The target is a bacterial metalloregulator of the ArsR/SmtB family of transcription factors: MDIDEGHGSRNADKGKASPIAGELEREDVVRRTAELFGVLSDPTRLKIINVLSRAELCVGDIAKTVGASDSAVSHQLRVLRNMKVVEHRREGKMALYSLRDKHIKRILEQGLGHVQE

The starting design is a 93-residue minibinder: MIDLFEALEKLLELLKKHPDELFKELYKELSKIKNEKELEKYLKENIDYFANNFYLFVDDFYDGEFDASLEDFEEIEKVRKKMDKFIEKIRKQ

A model of the two together, with the target as the first chain:
Amino acid sequence: MDIDEGHGSRNADKGKASPIAGELEREDVVRRTAELFGVLSDPTRLKIINVLSRAELCVGDIAKTVGASDSAVSHQLRVLRNMKVVEHRREGKMALYSLRDKHIKRILEQGLGHVQE
Amino acid sequence: MIDLFEALEKLLELLKKHPDELFKELYKELSKIKNEKELEKYLKENIDYFANNFYLFVDDFYDGEFDASLEDFEEIEKVRKKMDKFIEKIRKQ
Repeated sequence: MDIDEGHGSRNADKGKASPIAGELEREDVVRRTAELFGVLSDPTRLKIINVLSRAELCVGDIAKTVGASDSAVSHQLRVLRNMKVVEHRREGKMALYSLRDKHIKRILEQGLGHVQE
Repeated sequence: MIDLFEALEKLLELLKKHPDELFKELYKELSKIKNEKELEKYLKENIDYFANNFYLFVDDFYDGEFDASLEDFEEIEKVRKKMDKFIEKIRKQ
């Protein structure tokens, strides 16, 4: 299969784009990454993630901290759990939520840093 | 809308129909409640525990963890709506 490398003008720059296309991630990875950023694009979910980046909390404590109802927070926690952003564990009779891994915390930190500059 | 004690009765039926080790203690505690006054007292005294475990159980329906019928989904929604309002009422006090 021939790949046209494209040595043309700036107006017909097809060949310049071909090597870049070979370096892109698989379509399913791009889709899942876009879904993650979609989940992160909600201010209420960002507040929850920010709180959980600092502590493990039950749904009631999260609700109090972010100023939302238990029902609303529980809904958002379910969305976040299904996207592998948060997890929970039992401590006695309570479920405590936390960020699932350090990647989400790093993304939050970069975003917050950017908008504060 | 169902009343609060009716919501408890439906919740107990759903917990029994969809047994899960994680909710065994919730079922045990709720099964001791005999009337609406006892239920209100229990919920006020145990609101963090109840809300925490109640919403995890509700999530299992939405996450497809149970082999739940359409009727079961309709029942848990009735229960959730009533408990949402009562929990919110308690939190405002």

The site has two neighbouring parts. One is a helical surface that includes the target's Asp70, Ser71, Ser74, Arg78, Arg81 and Asn82. The other is a pair of strands and their connecting loop, carrying His88, Arg90, Lys93, Met94 and Ala95. The binder lays its third helix across both, with support from its second and fourth helices and a loop. All structures and binding outcomes here come from computer prediction, not from measurement.

## Design 1: Leu22Glu

What happens when the binder's loop residue Leu22 becomes glutamate?

Result: The predicted effect is positive. Leu22 hydrogen-bonds to the target's Arg90 only through its backbone. Glu22 lies against that arginine and forms a salt bridge with it, so complementary charge is the likely benefit. Leu22Glu is carried forward.

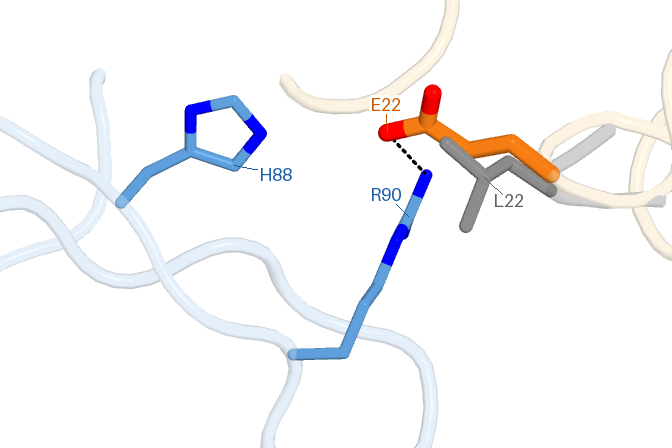
Leu22Glu near the target's His88 and Arg90, with the old side chain in gray, the new one in orange and target residues in blue. Dashes in these pictures mark polar contacts in a single prediction; the text goes by what most predictions agree on, which may be fewer bonds.

## Design 2: Asn52Leu

How does leucine fare in place of Asn52, on the binder's third helix?

Result: It underperforms the running best in silico by a wide margin. Asn52 rests against the target's Met94 and Ala95 and hydrogen-bonds to the Ala95 backbone. With leucine, no reliable complex is predicted. A bulkier, nonpolar group may fit poorly so close to the target's main chain.

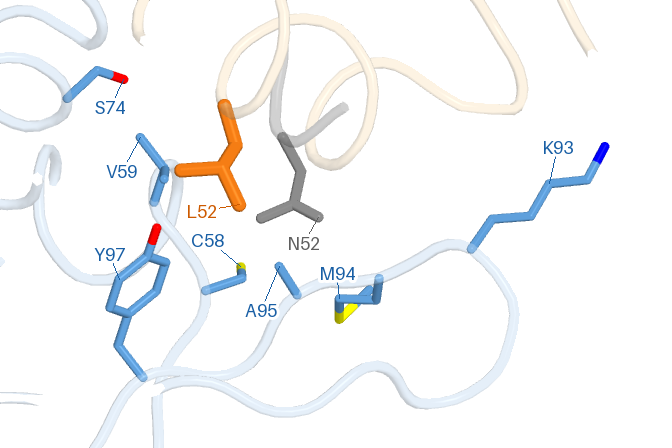
Asn52Leu among the target's Val59, Met94 and Ala95.

## Design 3: Asp59Asn

What does removing a charge from the third helix with Asp59Asn do?

Result: The predicted effect is strongly positive. Asp59 forms salt bridges with the target's Arg78 and Arg81. Asn59 gives these up, stays against Arg78 and hydrogen-bonds to the side chain and backbone of Ser74. Elsewhere, the binder's Asp60 pairs with Arg81, and its Glu22 gains hydrogen bonds to His88 and Arg90.

A neutral residue may settle more easily here, since a charged one pays more to shed its water. This design becomes the running best.

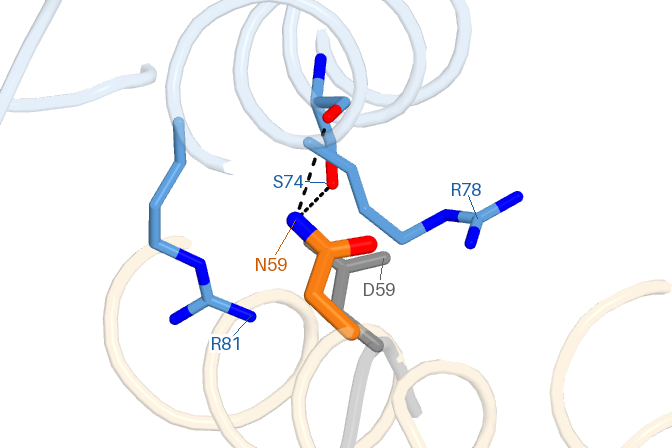
Asp59Asn beside the target's Ser74, Arg78 and Arg81.

## Design 4: Asn52Met

How does a flexible methionine do at binder position 52?

Result: Asn52Met heavily underperforms in silico. As with leucine, the binder has no dependable placement. Both a branched and an unbranched hydrophobic chain lose to asparagine, which suggests that room is limited beside the target's Met94 and Ala95.

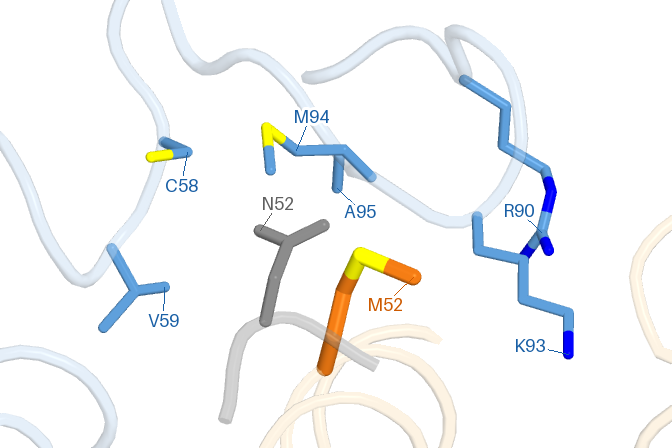
Asn52Met near the target's Val59, Met94 and Ala95.

## Design 5: Met1Gly + Tyr49Glu + Asn52Ser

What comes of changing the binder's first residue along with two in its third helix?

Result: Together they outperform the running best in silico. Position 1 has no lasting target contact before or after. Tyr49 lies against the target's Lys93 and Met94, while Glu49 keeps only Lys93. Ser52 retains the hydrogen bond to the Ala95 backbone but loses asparagine's packing. The binder's Asp48 also ends up near the target's like-charged Asp61.

A smaller residue at 52 or an acid near Lys93 could help, but neither can be credited separately. All three substitutions are kept.

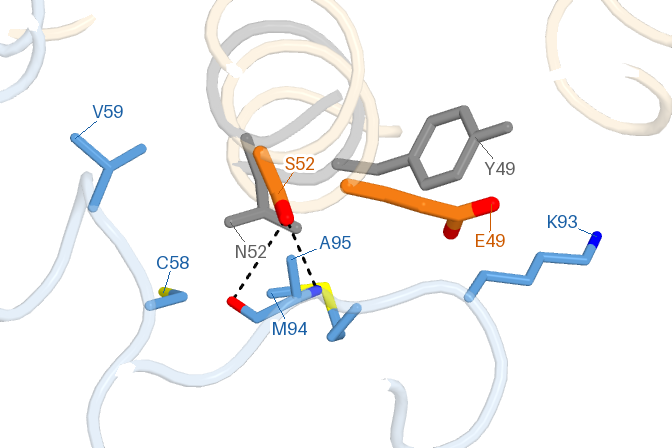
Asn52Ser and Tyr49Glu beside the target's Lys93, Met94 and Ala95.

## Design 6: Ala51His + Asp63Thr + Ile87Leu

How does the binder respond to these substitutions in its third and fourth helices?

Result: The predicted effect is strongly negative, and no trustworthy complex emerges. In the running best, Ala51 grazes the target's Val59 and Asp70, and Ile87 rests on Asp70. Asp63 forms salt bridges with Arg78 and Arg81 and hydrogen-bonds to Asn82. Losing that acid is a plausible cause, but crowding by His51 or the altered shape at 87 could also matter.

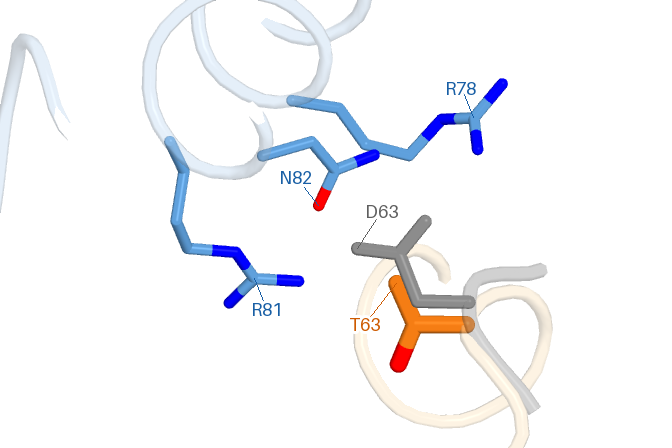
Asp63Thr, overlaid on the earlier design's pose, with the target's Arg78, Arg81 and Asn82.

## Design 7: Ser52Met

What does methionine do at position 52 now that it replaces serine?

Result: It underperforms badly in silico. Met52 lies against the target's Cys58, Met94 and Ala95, but serine's hydrogen bond to the Ala95 backbone is gone. Extra contact is no guarantee of a better fit, and the long chain may keep the helix from seating well.

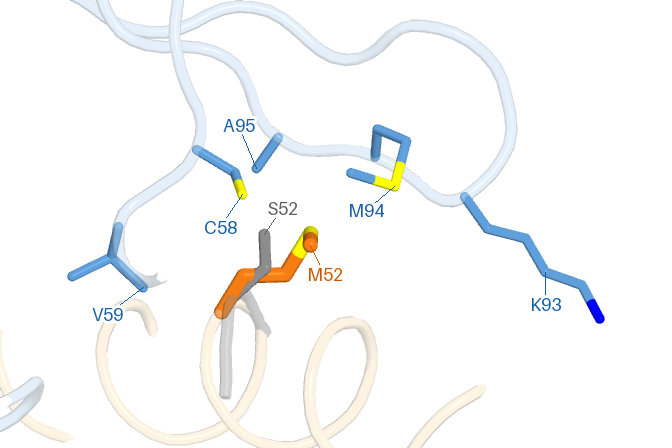
Ser52Met against the target's Cys58, Met94 and Ala95.

## Design 8: Asn59Met

What if the binder's Asn59 becomes methionine?

Result: The predicted effect is neutral. Asparagine's hydrogen bonds to the target's Ser74 give way to packing against Ser74, Leu77, Arg78 and Arg81, and Met59's backbone hydrogen-bonds to Arg81. These two uncharged side chains seem to suit the spot by different means. Asn59 stays.

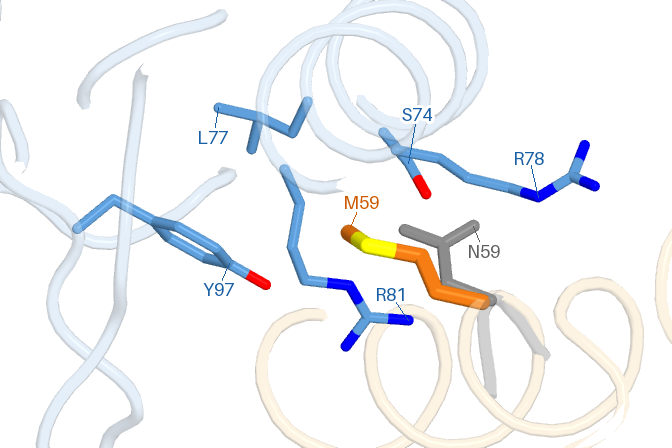
Asn59Met among the target's Ser74, Leu77, Arg78 and Arg81.

## Design 9: Glu22Trp + Ala51Lys + Ser52Trp

What is the effect of three larger side chains at once?

Result: The combination falls far short of the running best in silico, with no credible binding arrangement. It removes Glu22's salt bridge to the target's Arg90, puts a long lysine near Val59 and Asp70, and replaces the small serine beside Ala95. Tryptophan fits the pattern of bulk faring poorly at 52, though the blame cannot be divided.

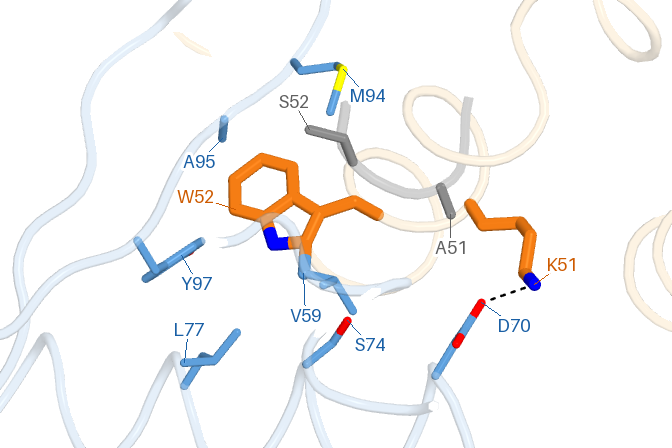
Ser52Trp and Ala51Lys near the target's Val59, Asp70, Met94 and Ala95.

## Design 10: Ala51Ser

Does adding a hydroxyl at binder position 51 matter?

Result: In silico, performance is about level. Where alanine only brushes the target's Val59 and Asp70, Ser51 hydrogen-bonds to Asp70. Meanwhile the binder's Ser52 loses its bond to the Ala95 backbone, so gain and loss may cancel. Ala51 is retained.

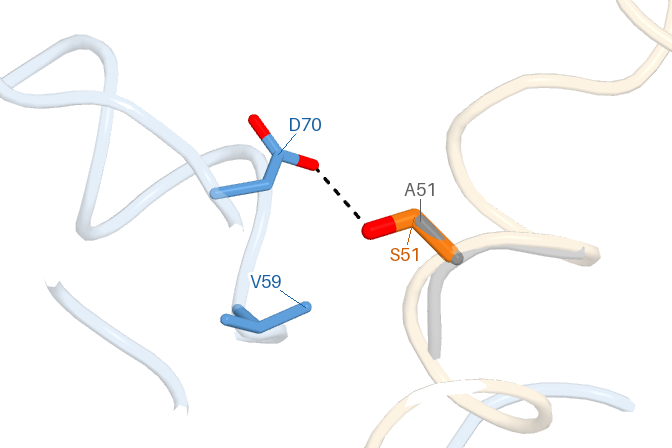
Ala51Ser beside the target's Val59 and Asp70.

## Design 11: Asp60Trp

How does tryptophan compare with aspartate at position 60 of the third helix?

Result: The predicted effect is negative. Asp60 forms a salt bridge with the target's Arg81, whereas Trp60 finds no stable partner. The binder's Glu65 pairs with Arg81 instead, and Glu22 stops packing against Arg90. The replacement salt bridge apparently does not make up for the losses.

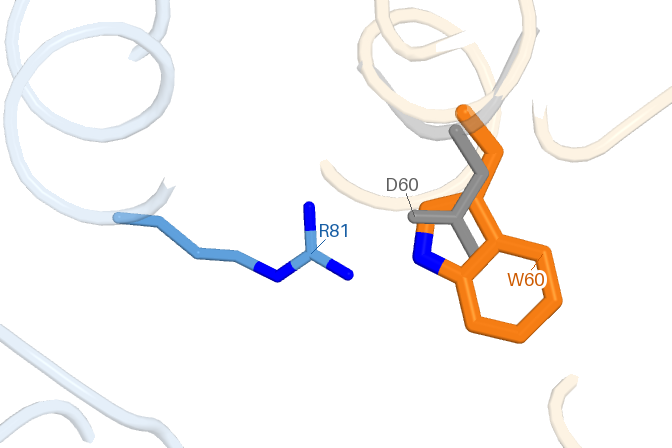
Asp60Trp near the target's Arg81.

## Design 12: Glu88Gln

What follows from neutralizing Glu88, on the binder's fourth helix?

Result: The prediction is essentially unchanged. Neither side chain keeps up a contact with the target, which probably explains why this charge matters so little. Glu88 remains.

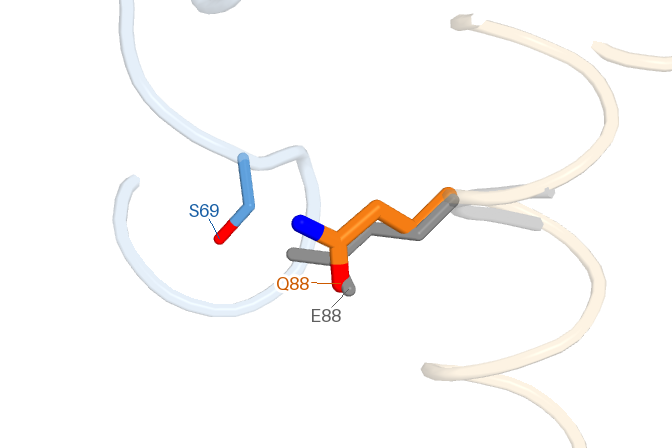
Glu88Gln with the target's Ser69.

## Design 13: Glu49Gln

And what about the same acid-to-amide swap at position 49?

Result: Glu49Gln roughly matches the running best in silico. Both residues lie against the target's Lys93, and glutamine also reaches Met94. The negative charge therefore seems dispensable, even beside a lysine. The running best keeps Glu49.

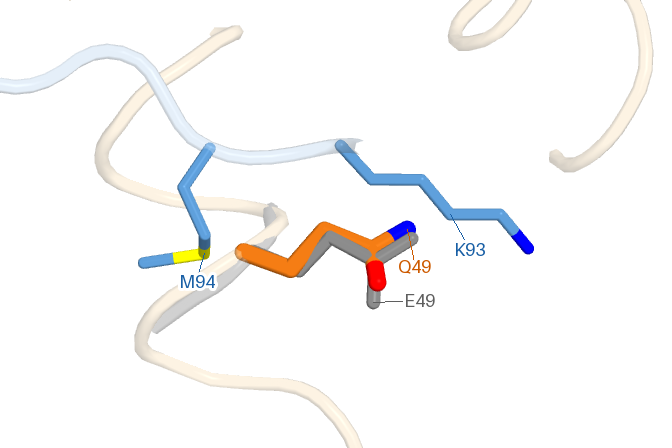
Glu49Gln beside the target's Lys93 and Met94.

## Design 14: Asn59Arg

How does arginine fare at binder position 59?

Result: Its predicted effect is sharply negative. Asn59 bonds to the target's Ser74 and rests on Arg78, but with arginine the complex cannot be modelled with confidence. A large positive group next to Arg78 and Arg81 probably meets repulsion. Length alone is a weaker explanation, because methionine is tolerated.

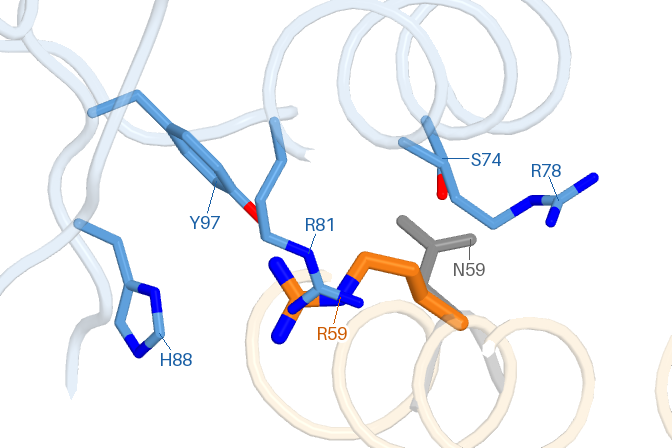
Asn59Arg, overlaid on the earlier design's pose, near the target's Ser74, Arg78 and Arg81.

## Design 15: Glu49Asp + Glu88Gly + Arg91Met

What happens when one substitution in the third helix joins two in the fourth?

Result: This design underperforms severely in silico and yields no reliable placement. Arg91Met removes a salt bridge to the target's Asp70, and Glu49Asp shortens a side chain that rests on Lys93. Position 88 has no steady target contact, but glycine can destabilize a helix. Any of these could contribute.

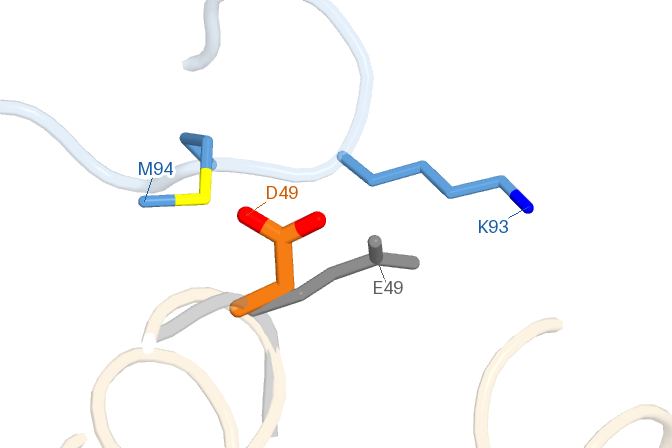
Glu49Asp, overlaid on the earlier design's pose, with the target's Lys93 and Met94.

## Design 16: Ser52Gly

What if binder position 52 has no side chain at all?

Result: The predicted effect is negligible. Gly52 loses the hydrogen bond to the target's Ala95 and only skims Val59 and Ala95, while the binder's Asp48 comes to rest on Met94. This suggests that staying compact matters more here than the hydrogen bond does. Ser52 is kept.

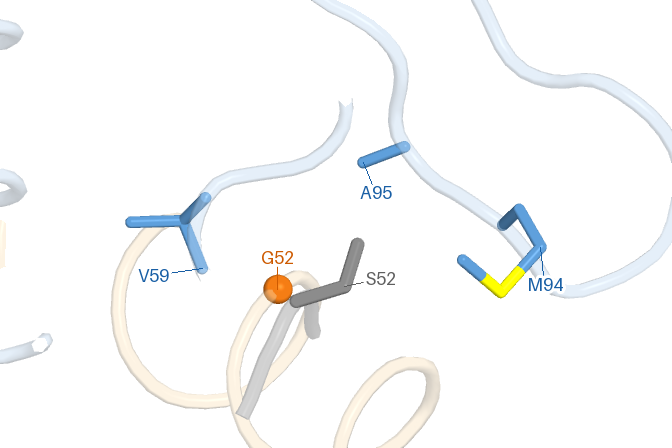
Ser52Gly near the target's Val59, Met94 and Ala95.

## Design 17: Glu49Met + Asn59Lys + Glu88Asp

How do methionine at 49, lysine at 59 and aspartate at 88 work together?

Result: The predicted effect is strongly negative, leaving no convincing complex. Met49 replaces the glutamate against the target's Lys93, and Asp88 alters a position without lasting contacts. Lys59 is the leading suspect because, like arginine, it brings positive charge toward Arg78 and Arg81, but it is not tested alone.

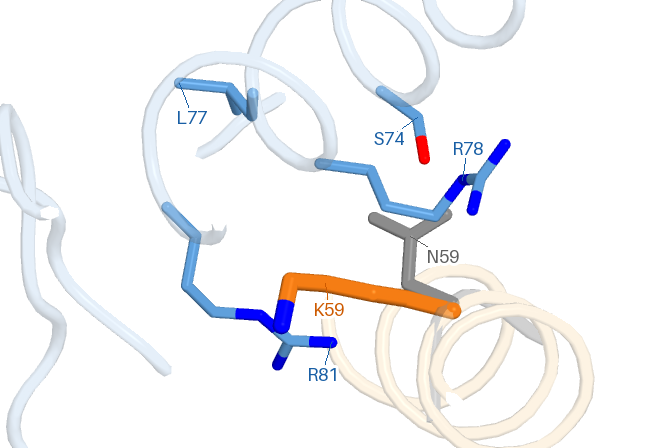
Asn59Lys, overlaid on the earlier design's pose, with the target's Ser74, Leu77, Arg78 and Arg81.

## What this target wants

The best design overall is design 5, carrying Met1Gly + Leu22Glu + Tyr49Glu + Asn52Ser + Asp59Asn. It far outperforms the starting design in silico, and its interface is predicted with confidence.

Its sequence is: GIDLFEALEKLLELLKKHPDEEFKELYKELSKIKNEKELEKYLKENIDEFASNFYLFVNDFYDGEFDASLEDFEEIEKVRKKMDKFIEKIRKQ

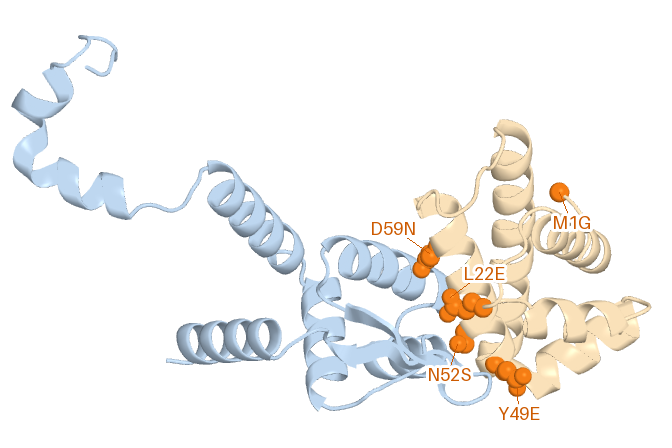
The final complex, with the target in pale blue, the binder in pale orange and the side chains that differ from the start as orange spheres.

The predictions favor acids at binder positions 22 and 60, facing the target's Arg90 and Arg81. At 59 they favor an uncharged residue, either asparagine bonding to Ser74 or methionine packing nearby. Position 52, beside the Ala95 backbone, does best with a compact residue such as serine or glycine. Positions 49 and 88 accept glutamate or glutamine, and 51 accepts alanine or serine.

The modelled interface also rests on charge pairs from the binder's Glu29 to Lys93, Asp63 to Arg78 and Arg81, and Arg91 to Asp70. The binder's Asn53 and Asp84 add hydrogen bonds, and its Tyr55, Leu56, Tyr62 and Ile87 supply packing. None of these is changed on its own, so their individual worth is uncertain.

The predictions argue against bulky hydrophobic residues at 52, tryptophan in place of the acid at 60, and charge at 59, where even a salt-bridging aspartate does much worse than asparagine.